# Fitting a nanobody to a helix and loop on OhrB

How do you grip a surface that mixes exposed grease with flexible polar groups? That is the problem on this face of OhrB, a bacterial organic hydroperoxide resistance protein. A helix displays leucines and alanines beside an arginine, then runs into a loop with exposed backbone. A binder has to cover the nonpolar parts while compensating any polar group it takes away from water.

Target sequence: MTPIYATSCTATHEARNGSVRSADGALDVKLAMPRELGGPGGATNPEQLFAAGYAACFTSALLLVARESTAQIGKPAVTVKSGLRSDGPGRFALFAEVHVALPDLDRDAALRLARGAHQVCPFSKAVGHSLGVTVTLTDWHGARTGETLGLEVA

Starting nanobody: EVQLLESGGGLVQPGGSLRLSCAASGRTFGFNMMAWFRQAPGKERELVSEIYAGGVANYADSVKGRFTISRDNSKNTLYLQMNSLKPEDTAVYYCNAAEFDYFYYEEYWGQGTLVTVSS

Co-folded model of the target and the binder:
Amino acid sequence: MTPIYATSCTATHEARNGSVRSADGALDVKLAMPRELGGPGGATNPEQLFAAGYAACFTSALLLVARESTAQIGKPAVTVKSGLRSDGPGRFALFAEVHVALPDLDRDAALRLARGAHQVCPFSKAVGHSLGVTVTLTDWHGARTGETLGLEVA
Amino acid sequence: EVQLLESGGGLVQPGGSLRLSCAASGRTFGFNMMAWFRQAPGKERELVSEIYAGGVANYADSVKGRFTISRDNSKNTLYLQMNSLKPEDTAVYYCNAAEFDYFYYEEYWGQGTLVTVSS
């Protein structure tokens, strides 16, 4: 594959008390330890930045699949849940779950679209296997809140 | 520049029919999705019907069985056949079109055409 776009981000030496800035300045965010880990909160973290990028990328993949199949898309909503796991000192691992809402599509159409997006999404290709990423359809046309806790797509 | 121009609105008695048209210009290819929205006085704009390039159409519950959306890709034109009209259908009707792929999502709106169903 030939590169068609490249960018870079630089983090400061203060790590999770510092900041991250892209070369062009379009991303320029402060980092903070979340309150759940005893930090001050009030700023972002590597786990949120990963989840944000994945959610945006997965949404683009949904649009691509819908366009190519001329399928209904409605107004999708993609939420990536991500976080940090540990089982001892110095051992940390990222986890990720992709939650897809397609409230305007029937169940089978929504499942097909979400599966297709997971196959073509660059984030899913990069880390889907290595992180054991799950994709869950959390809403579709006719879904009932009390009976639908989500349908695993992959 | 993409432009959407609606026509066919007017005054009609309850039970009557109207056919709305929306001509798209400034693009030689069709859109992934075209739709009709409507806005009654004092209410939020609501989706009436949408149609995708593959021909799949969807309708708001309030218009199912009475309204038919269609598109003519060779003329780049969207239609709404409205039958069995009710006073509740009185609104400004807006044409909407969207084109999208992996890198972009572009959406366009017409200026609207008034439909009045007077009892």

Every structure and binding effect here comes from computer prediction, with nothing measured. Numbering runs sequentially along each chain, without an antibody numbering scheme. Mutations are always in the nanobody, and each variant is built on and compared with the template, meaning the best design so far.

## CDR2 and the target's loop

Y52N/G54E changes two CDR2 residues. Tyr52 lies against the target's Gln72 and hydrogen bonds to the backbone of its Gly74, while Gly54 only grazes target Thr70. The result is a large predicted loss, with no reliable binding mode. Asparagine is probably too short to stand in for tyrosine, and glutamate adds bulk and charge beside the loop, so either could be responsible.

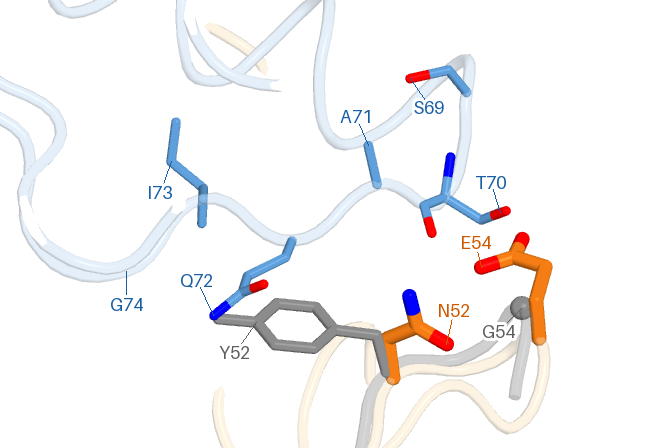
Y52N/G54E overlaid on the template pose near Thr70, Gln72 and Gly74, with old side chains gray, new ones orange and target residues blue. Only one of the repeated predictions is pictured each time, with dashes for its possible hydrogen bonds; the text counts only contacts that most of the models share.

## CDR3 and CDR1 along the helix

D101G removes a CDR3 side chain that merely brushes the target's Leu63, Leu64 and Arg67. This variant underperforms badly in silico and cannot be placed with confidence. Such faint contacts do not explain the loss. Asp101 may help shape CDR3, or its charge may favor the approach to the target's arginine.

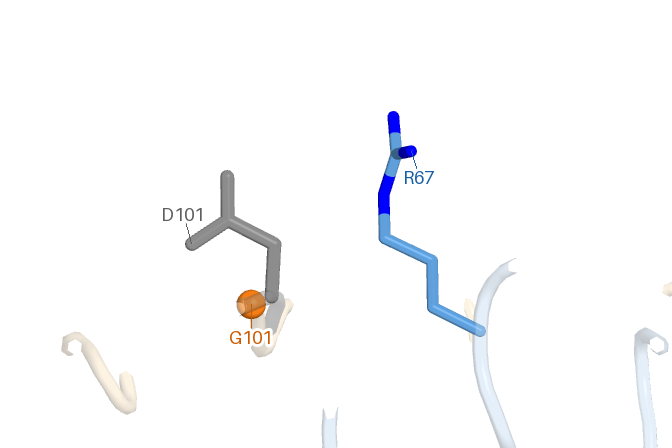
D101G overlaid on the template pose beside target Arg67.

N32P/Y102F pairs a CDR1 mutation with one in CDR3. Asn32 hardly reaches target Arg67. Tyr102 covers the target's Ser60, Ala61, Leu64 and Pro122, and its backbone hydrogen bonds to Ser60. The pair gives a predicted gain and becomes the template.

Pro32 now rests against Arg67, and Phe102 keeps the tyrosine's contacts. Proline may stiffen CDR1, and a ring without a hydroxyl may suit this mostly nonpolar patch, but their contributions cannot be separated. The gain comes even though the nanobody's Arg27 now sits near the like charge of Arg67.

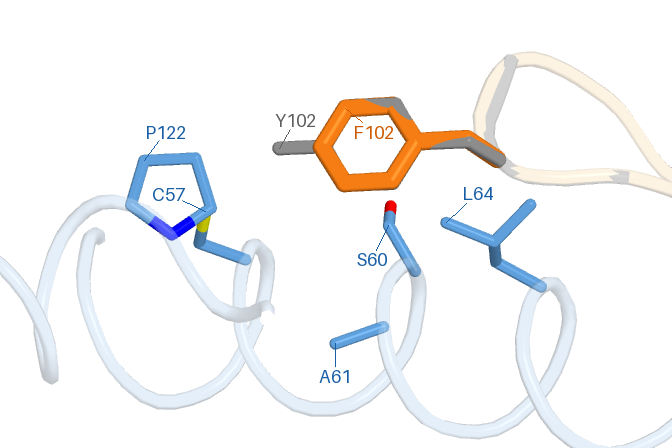
Y102F among target Cys57, Ser60, Ala61, Leu64 and Pro122.

F102W/F103W enlarges two neighboring rings. Phe102 occupies the target patch between Ser60 and Pro122, whereas Phe103 scarcely meets target Ile4. The mutations are predicted to destabilize the complex severely, and no dependable pose emerges. An indole may be too large for the patch, although the second tryptophan could also disturb CDR3.

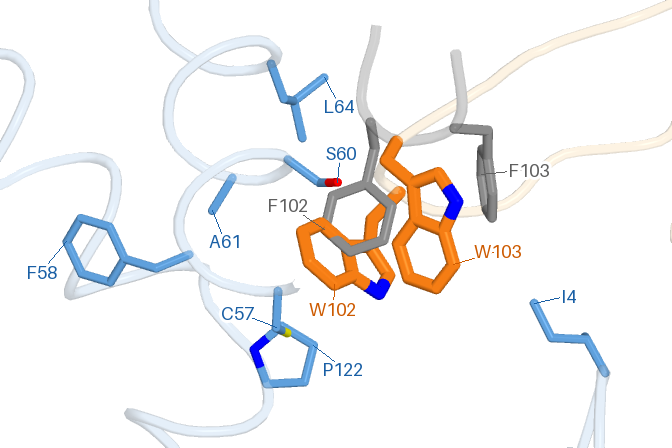
F102W/F103W near target Ile4, Ser60, Leu64 and Pro122.

## The loop edge and the helix face

In G54Y/D101N, the starting points are Gly54, which in this template makes a backbone-to-backbone hydrogen bond with target Thr70, and Asp101, which skims the target helix from Ser60 to Arg67. A steep predicted loss follows, leaving the binding mode unresolved. A tyrosine could obstruct the close approach of the two backbones. Asparagine keeps aspartate's size but drops its charge, which may also matter.

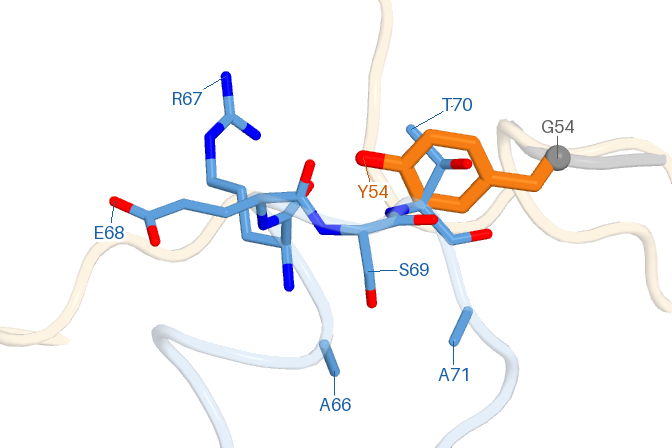
G54Y overlaid on the template pose near target Ser69, Thr70 and Ala71.

Y52M/Y105F replaces two tyrosines. Tyr52 leans on the target's Ala71 and Gln72 and bonds to its Gly74 backbone, while Tyr105 has only a glancing contact with target Leu63. In silico, the variant falls far short of the template and finds no convincing placement. Methionine offers neither a flat ring nor a hydroxyl, making it the likelier culprit, though Y105F is not cleared.

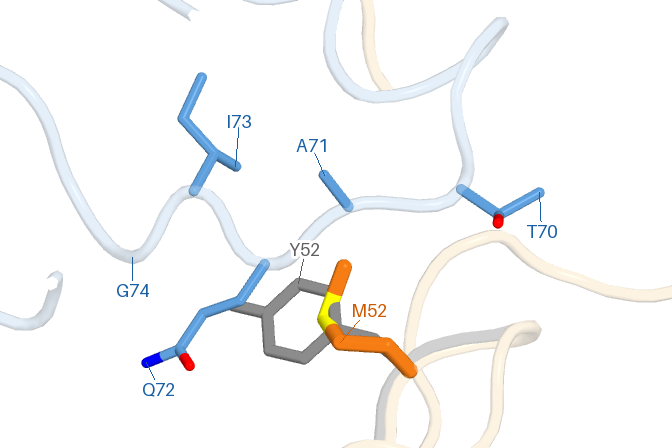
Y52M overlaid on the template pose beside target Ala71, Gln72 and Gly74.

Y52R/F102I alters both ends of the interface: Tyr52 on the target's Ala71, Gln72 and Gly74, and Phe102 on its patch around Leu64. The predicted loss is large, and the model settles on no trustworthy complex. Arginine can donate hydrogen bonds but is flexible and charged. Isoleucine is hydrophobic, but its shorter, branched shape may cover the patch less well than a ring.

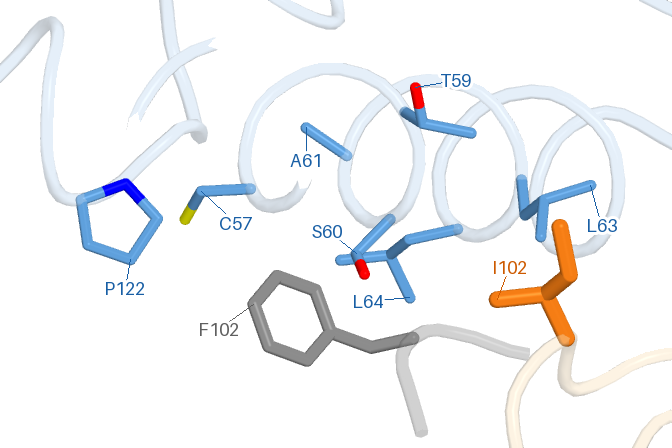
F102I overlaid on the template pose near target Ser60, Ala61, Leu64 and Pro122.

## Around the target's Arg67

P32W/F100Y changes two residues that flank target Arg67. Pro32 rests on it, and Phe100 contacts both it and target Leu63. The variant underperforms in silico.

Trp32 still meets Arg67. Tyr100 leaves Leu63, lies against the target's Ala66, Arg67 and Ile73, makes a backbone hydrogen bond to Arg67 and bonds to the Ala71 backbone. The nanobody's Arg27 moves away from Arg67. Meanwhile Tyr52 shifts its packing from target Gln72 to Thr70, and its hydrogen bond from the Gly74 backbone to that of Gln72. The new contacts apparently fail to pay for this rearrangement.

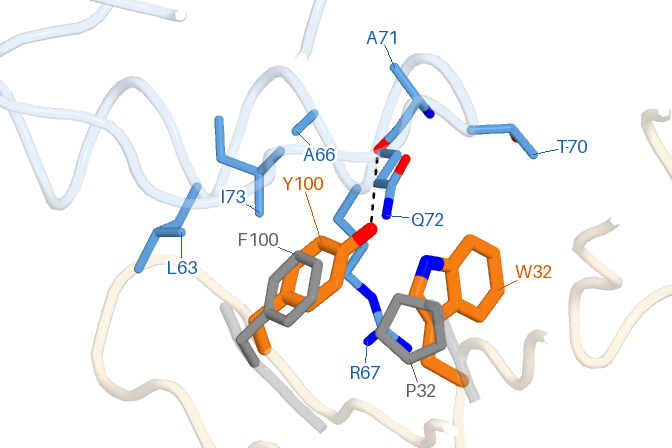
P32W/F100Y near target Leu63, Ala66, Arg67, Ala71 and Ile73.

E99R/F102Y reverses a charge and restores a hydroxyl. Glu99 forms a salt bridge with target Arg67, and Phe102 sits on the Leu64 patch. This combination is predicted to be strongly destabilizing, with no credible docked structure. Tyr102 is compatible with a pose in the starting design, so suspicion falls mainly on Arg99, which would turn attraction to Arg67 into repulsion.

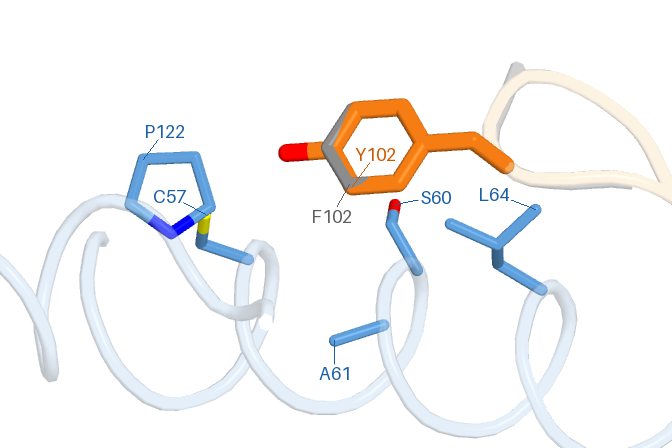
F102Y near target Cys57, Ser60, Ala61, Leu64 and Pro122.

F100Y on its own adds a hydroxyl to the ring lying on the target's Leu63 and Arg67. It outperforms the template in silico and is carried forward. Tyr100 touches the same residues, so the contacts offer no clear explanation. A more polar ring edge may suit the border between helix and loop. The result also suggests that the P32W/F100Y loss comes from the tryptophan, alone or in combination.

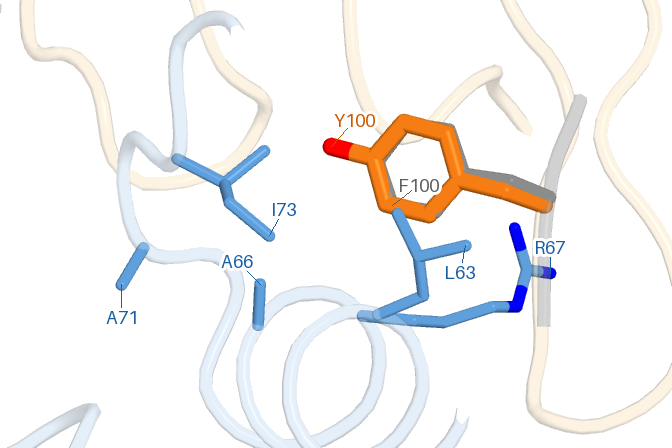
F100Y beside target Leu63, Ala66, Arg67, Ala71 and Ile73.

N58T/E99D changes Asn58, at the fringe of target Gln72, and shortens Glu99, the salt bridge partner of target Arg67. Together they are predicted to stabilize the complex, and both enter the template.

Thr58 remains peripheral, Asp99 keeps the salt bridge, and the Tyr100 backbone gains a hydrogen bond to Arg67. A shorter acid might hold the arginine in a better position for that bond, but a contribution from threonine cannot be excluded.

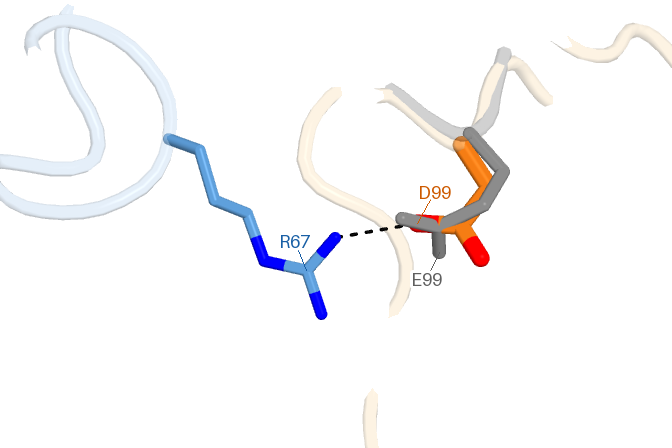
E99D beside target Arg67.

## Spanning the loop and the helix

Y52V/Y100R removes the ring of Tyr52 from the target's Ala71 and Gln72, along with its bond to Gly74. It also replaces Tyr100, which lies on target Leu63 and Arg67 and bonds to the latter through its backbone. The outcome is a heavy predicted loss without a well-defined pose. Valine cannot reproduce the hydroxyl bond, and Arg100 would put a positive charge next to the target's arginine.

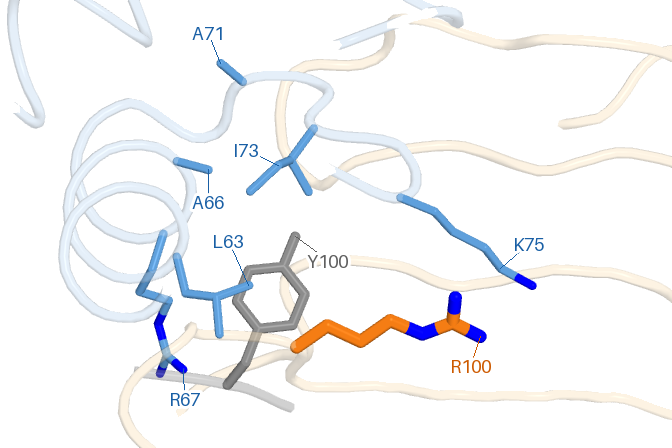
Y100R overlaid on the template pose near target Leu63, Arg67, Ile73 and Lys75.

Y52V/G54L puts aliphatic side chains in place of Tyr52, on the target's Ala71, Gln72 and Gly74, and Gly54, bonded to its Thr70 backbone. The variant underperforms by a wide margin in silico.

Val52 still touches Gln72 and Leu54 rests on Thr70, but the hydrogen bonds from both positions disappear. The nanobody's Ala53, Val56 and Phe102 also lose their packing against target Thr70, Gln72 and Cys57, respectively. Nonpolar contact seems a poor substitute for a close, hydrogen-bonded fit to this loop.

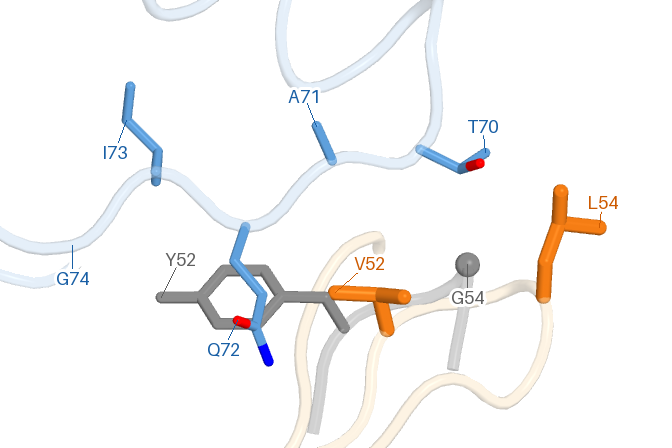
Y52V/G54L along the target loop from Thr70 to Gly74.

G54L/Y105V leaves Tyr52 intact. It changes Gly54, at the target's Thr70 backbone, and Tyr105, which in this template packs against target Leu63. Predicted binding drops sharply, and no pose is convincing. Leucine may crowd the loop while valine uncovers Leu63. Every replacement of Gly54 so far accompanies a large loss, though always alongside another mutation.

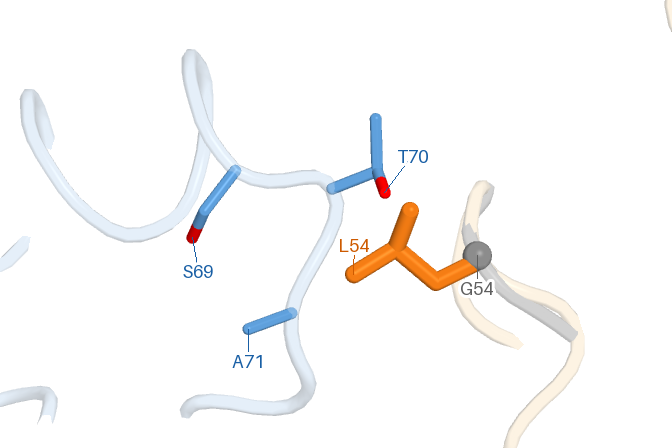
G54L overlaid on the template pose near target Ser69, Thr70 and Ala71.

Y100F/F102Y moves a hydroxyl from one ring to the other. Tyr100 sits on the target's Leu63 and Arg67, and Phe102 on its Cys57, Ser60, Ala61, Leu64 and Pro122. The swap brings a predicted loss.

Both backbone hydrogen bonds survive, and Phe100 also reaches target Ile73, but Tyr102 lacks the Cys57 contact. A hydroxyl may fit less well in that patch. However, undoing the favorable F100Y could account for the loss by itself.

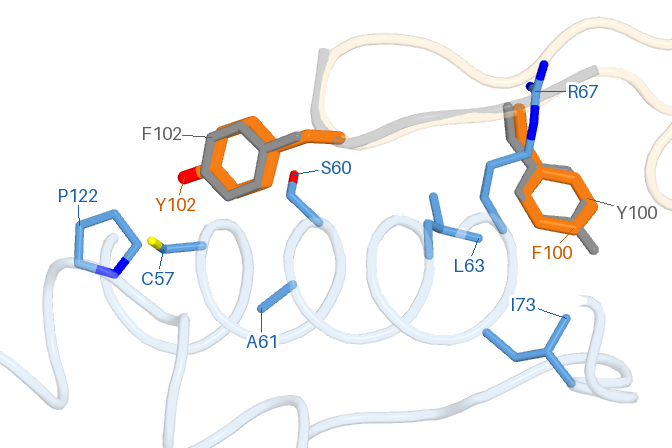
Y100F/F102Y near target Cys57, Ser60, Leu63, Arg67, Ile73 and Pro122.

D99K/D101E changes Asp99, which is paired with target Arg67, and Asp101, which lightly touches the target's Ser60, Leu63 and Leu64. The variant is predicted to destabilize the complex greatly, and its placement is uncertain. Like arginine earlier, lysine at 99 would oppose the charge of Arg67. Glu101 preserves a negative charge, but its extra length could carry a separate cost.

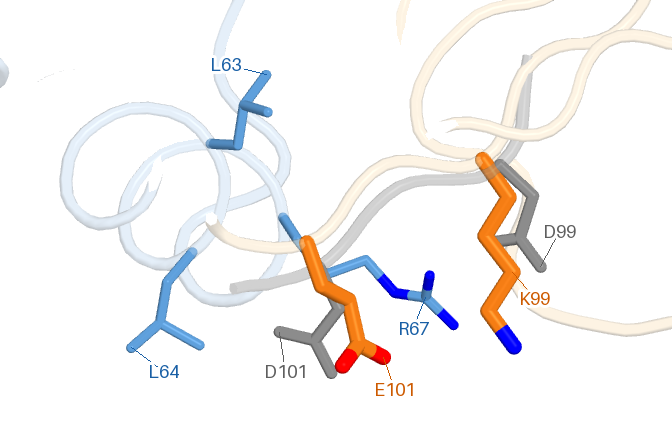
D99K/D101E overlaid on the template pose near target Leu63, Leu64 and Arg67.

Y52F deletes only the hydroxyl from the ring that lies on the target's Ala71 and Gln72 and bonds to its Gly74 backbone. This small change produces a large predicted loss. Phe52 keeps the packing, and the nanobody's Asp101 gains contact with target Arg67, but the Gly74 hydrogen bond is gone. That bond is the likeliest explanation, consistent with the losses in all the other variants at position 52.

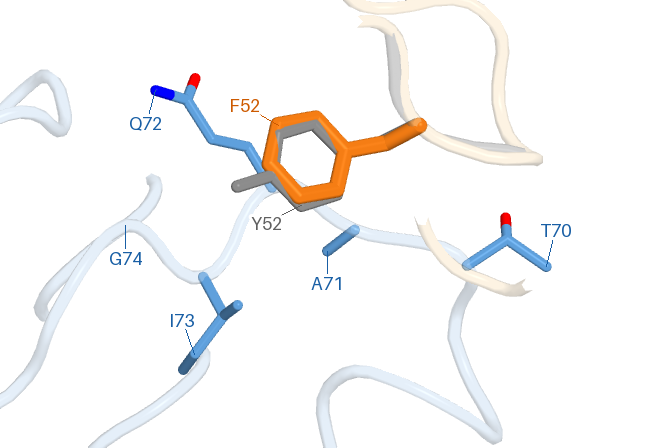
Y52F beside target Ala71, Gln72 and Gly74.

## The whole interface

The best design carries N32P/N58T/E99D/F100Y/Y102F. It far outperforms the starting nanobody in silico, and its interface is predicted with confidence.

Final sequence: EVQLLESGGGLVQPGGSLRLSCAASGRTFGFPMMAWFRQAPGKERELVSEIYAGGVATYADSVKGRFTISRDNSKNTLYLQMNSLKPEDTAVYYCNAADYDFFYYEEYWGQGTLVTVSS

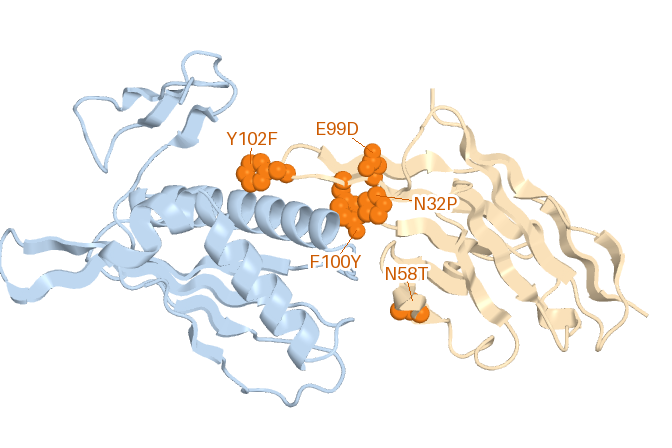
The final complex, with the target pale blue, the nanobody pale orange and side chains that differ from the start as orange spheres.

Against the target's loop, the predictions favor tyrosine at nanobody position 52, with its ring on Ala71 and Gln72 and its hydroxyl bonded to the Gly74 backbone. Glycine appears best at 54, where it allows backbone pairing with Thr70, although this evidence comes only from double mutants.

Around the target's Arg67, they favor an acid at nanobody position 99, tyrosine at 100 and a compact residue such as proline at 32. Further along the helix, the preferred arrangement has Phe102 filling the target patch bounded by Cys57, Leu64 and Pro122, with Tyr105 covering target Leu63. Asp101 is worth keeping despite its sparse contacts.

The predictions argue against losing the Tyr52 hydroxyl or putting glycine at 101, each of which is costly alone. With less certainty, they also disfavor positive charge at 99 or 100, bulk at 54, and tryptophan at 32 or 102.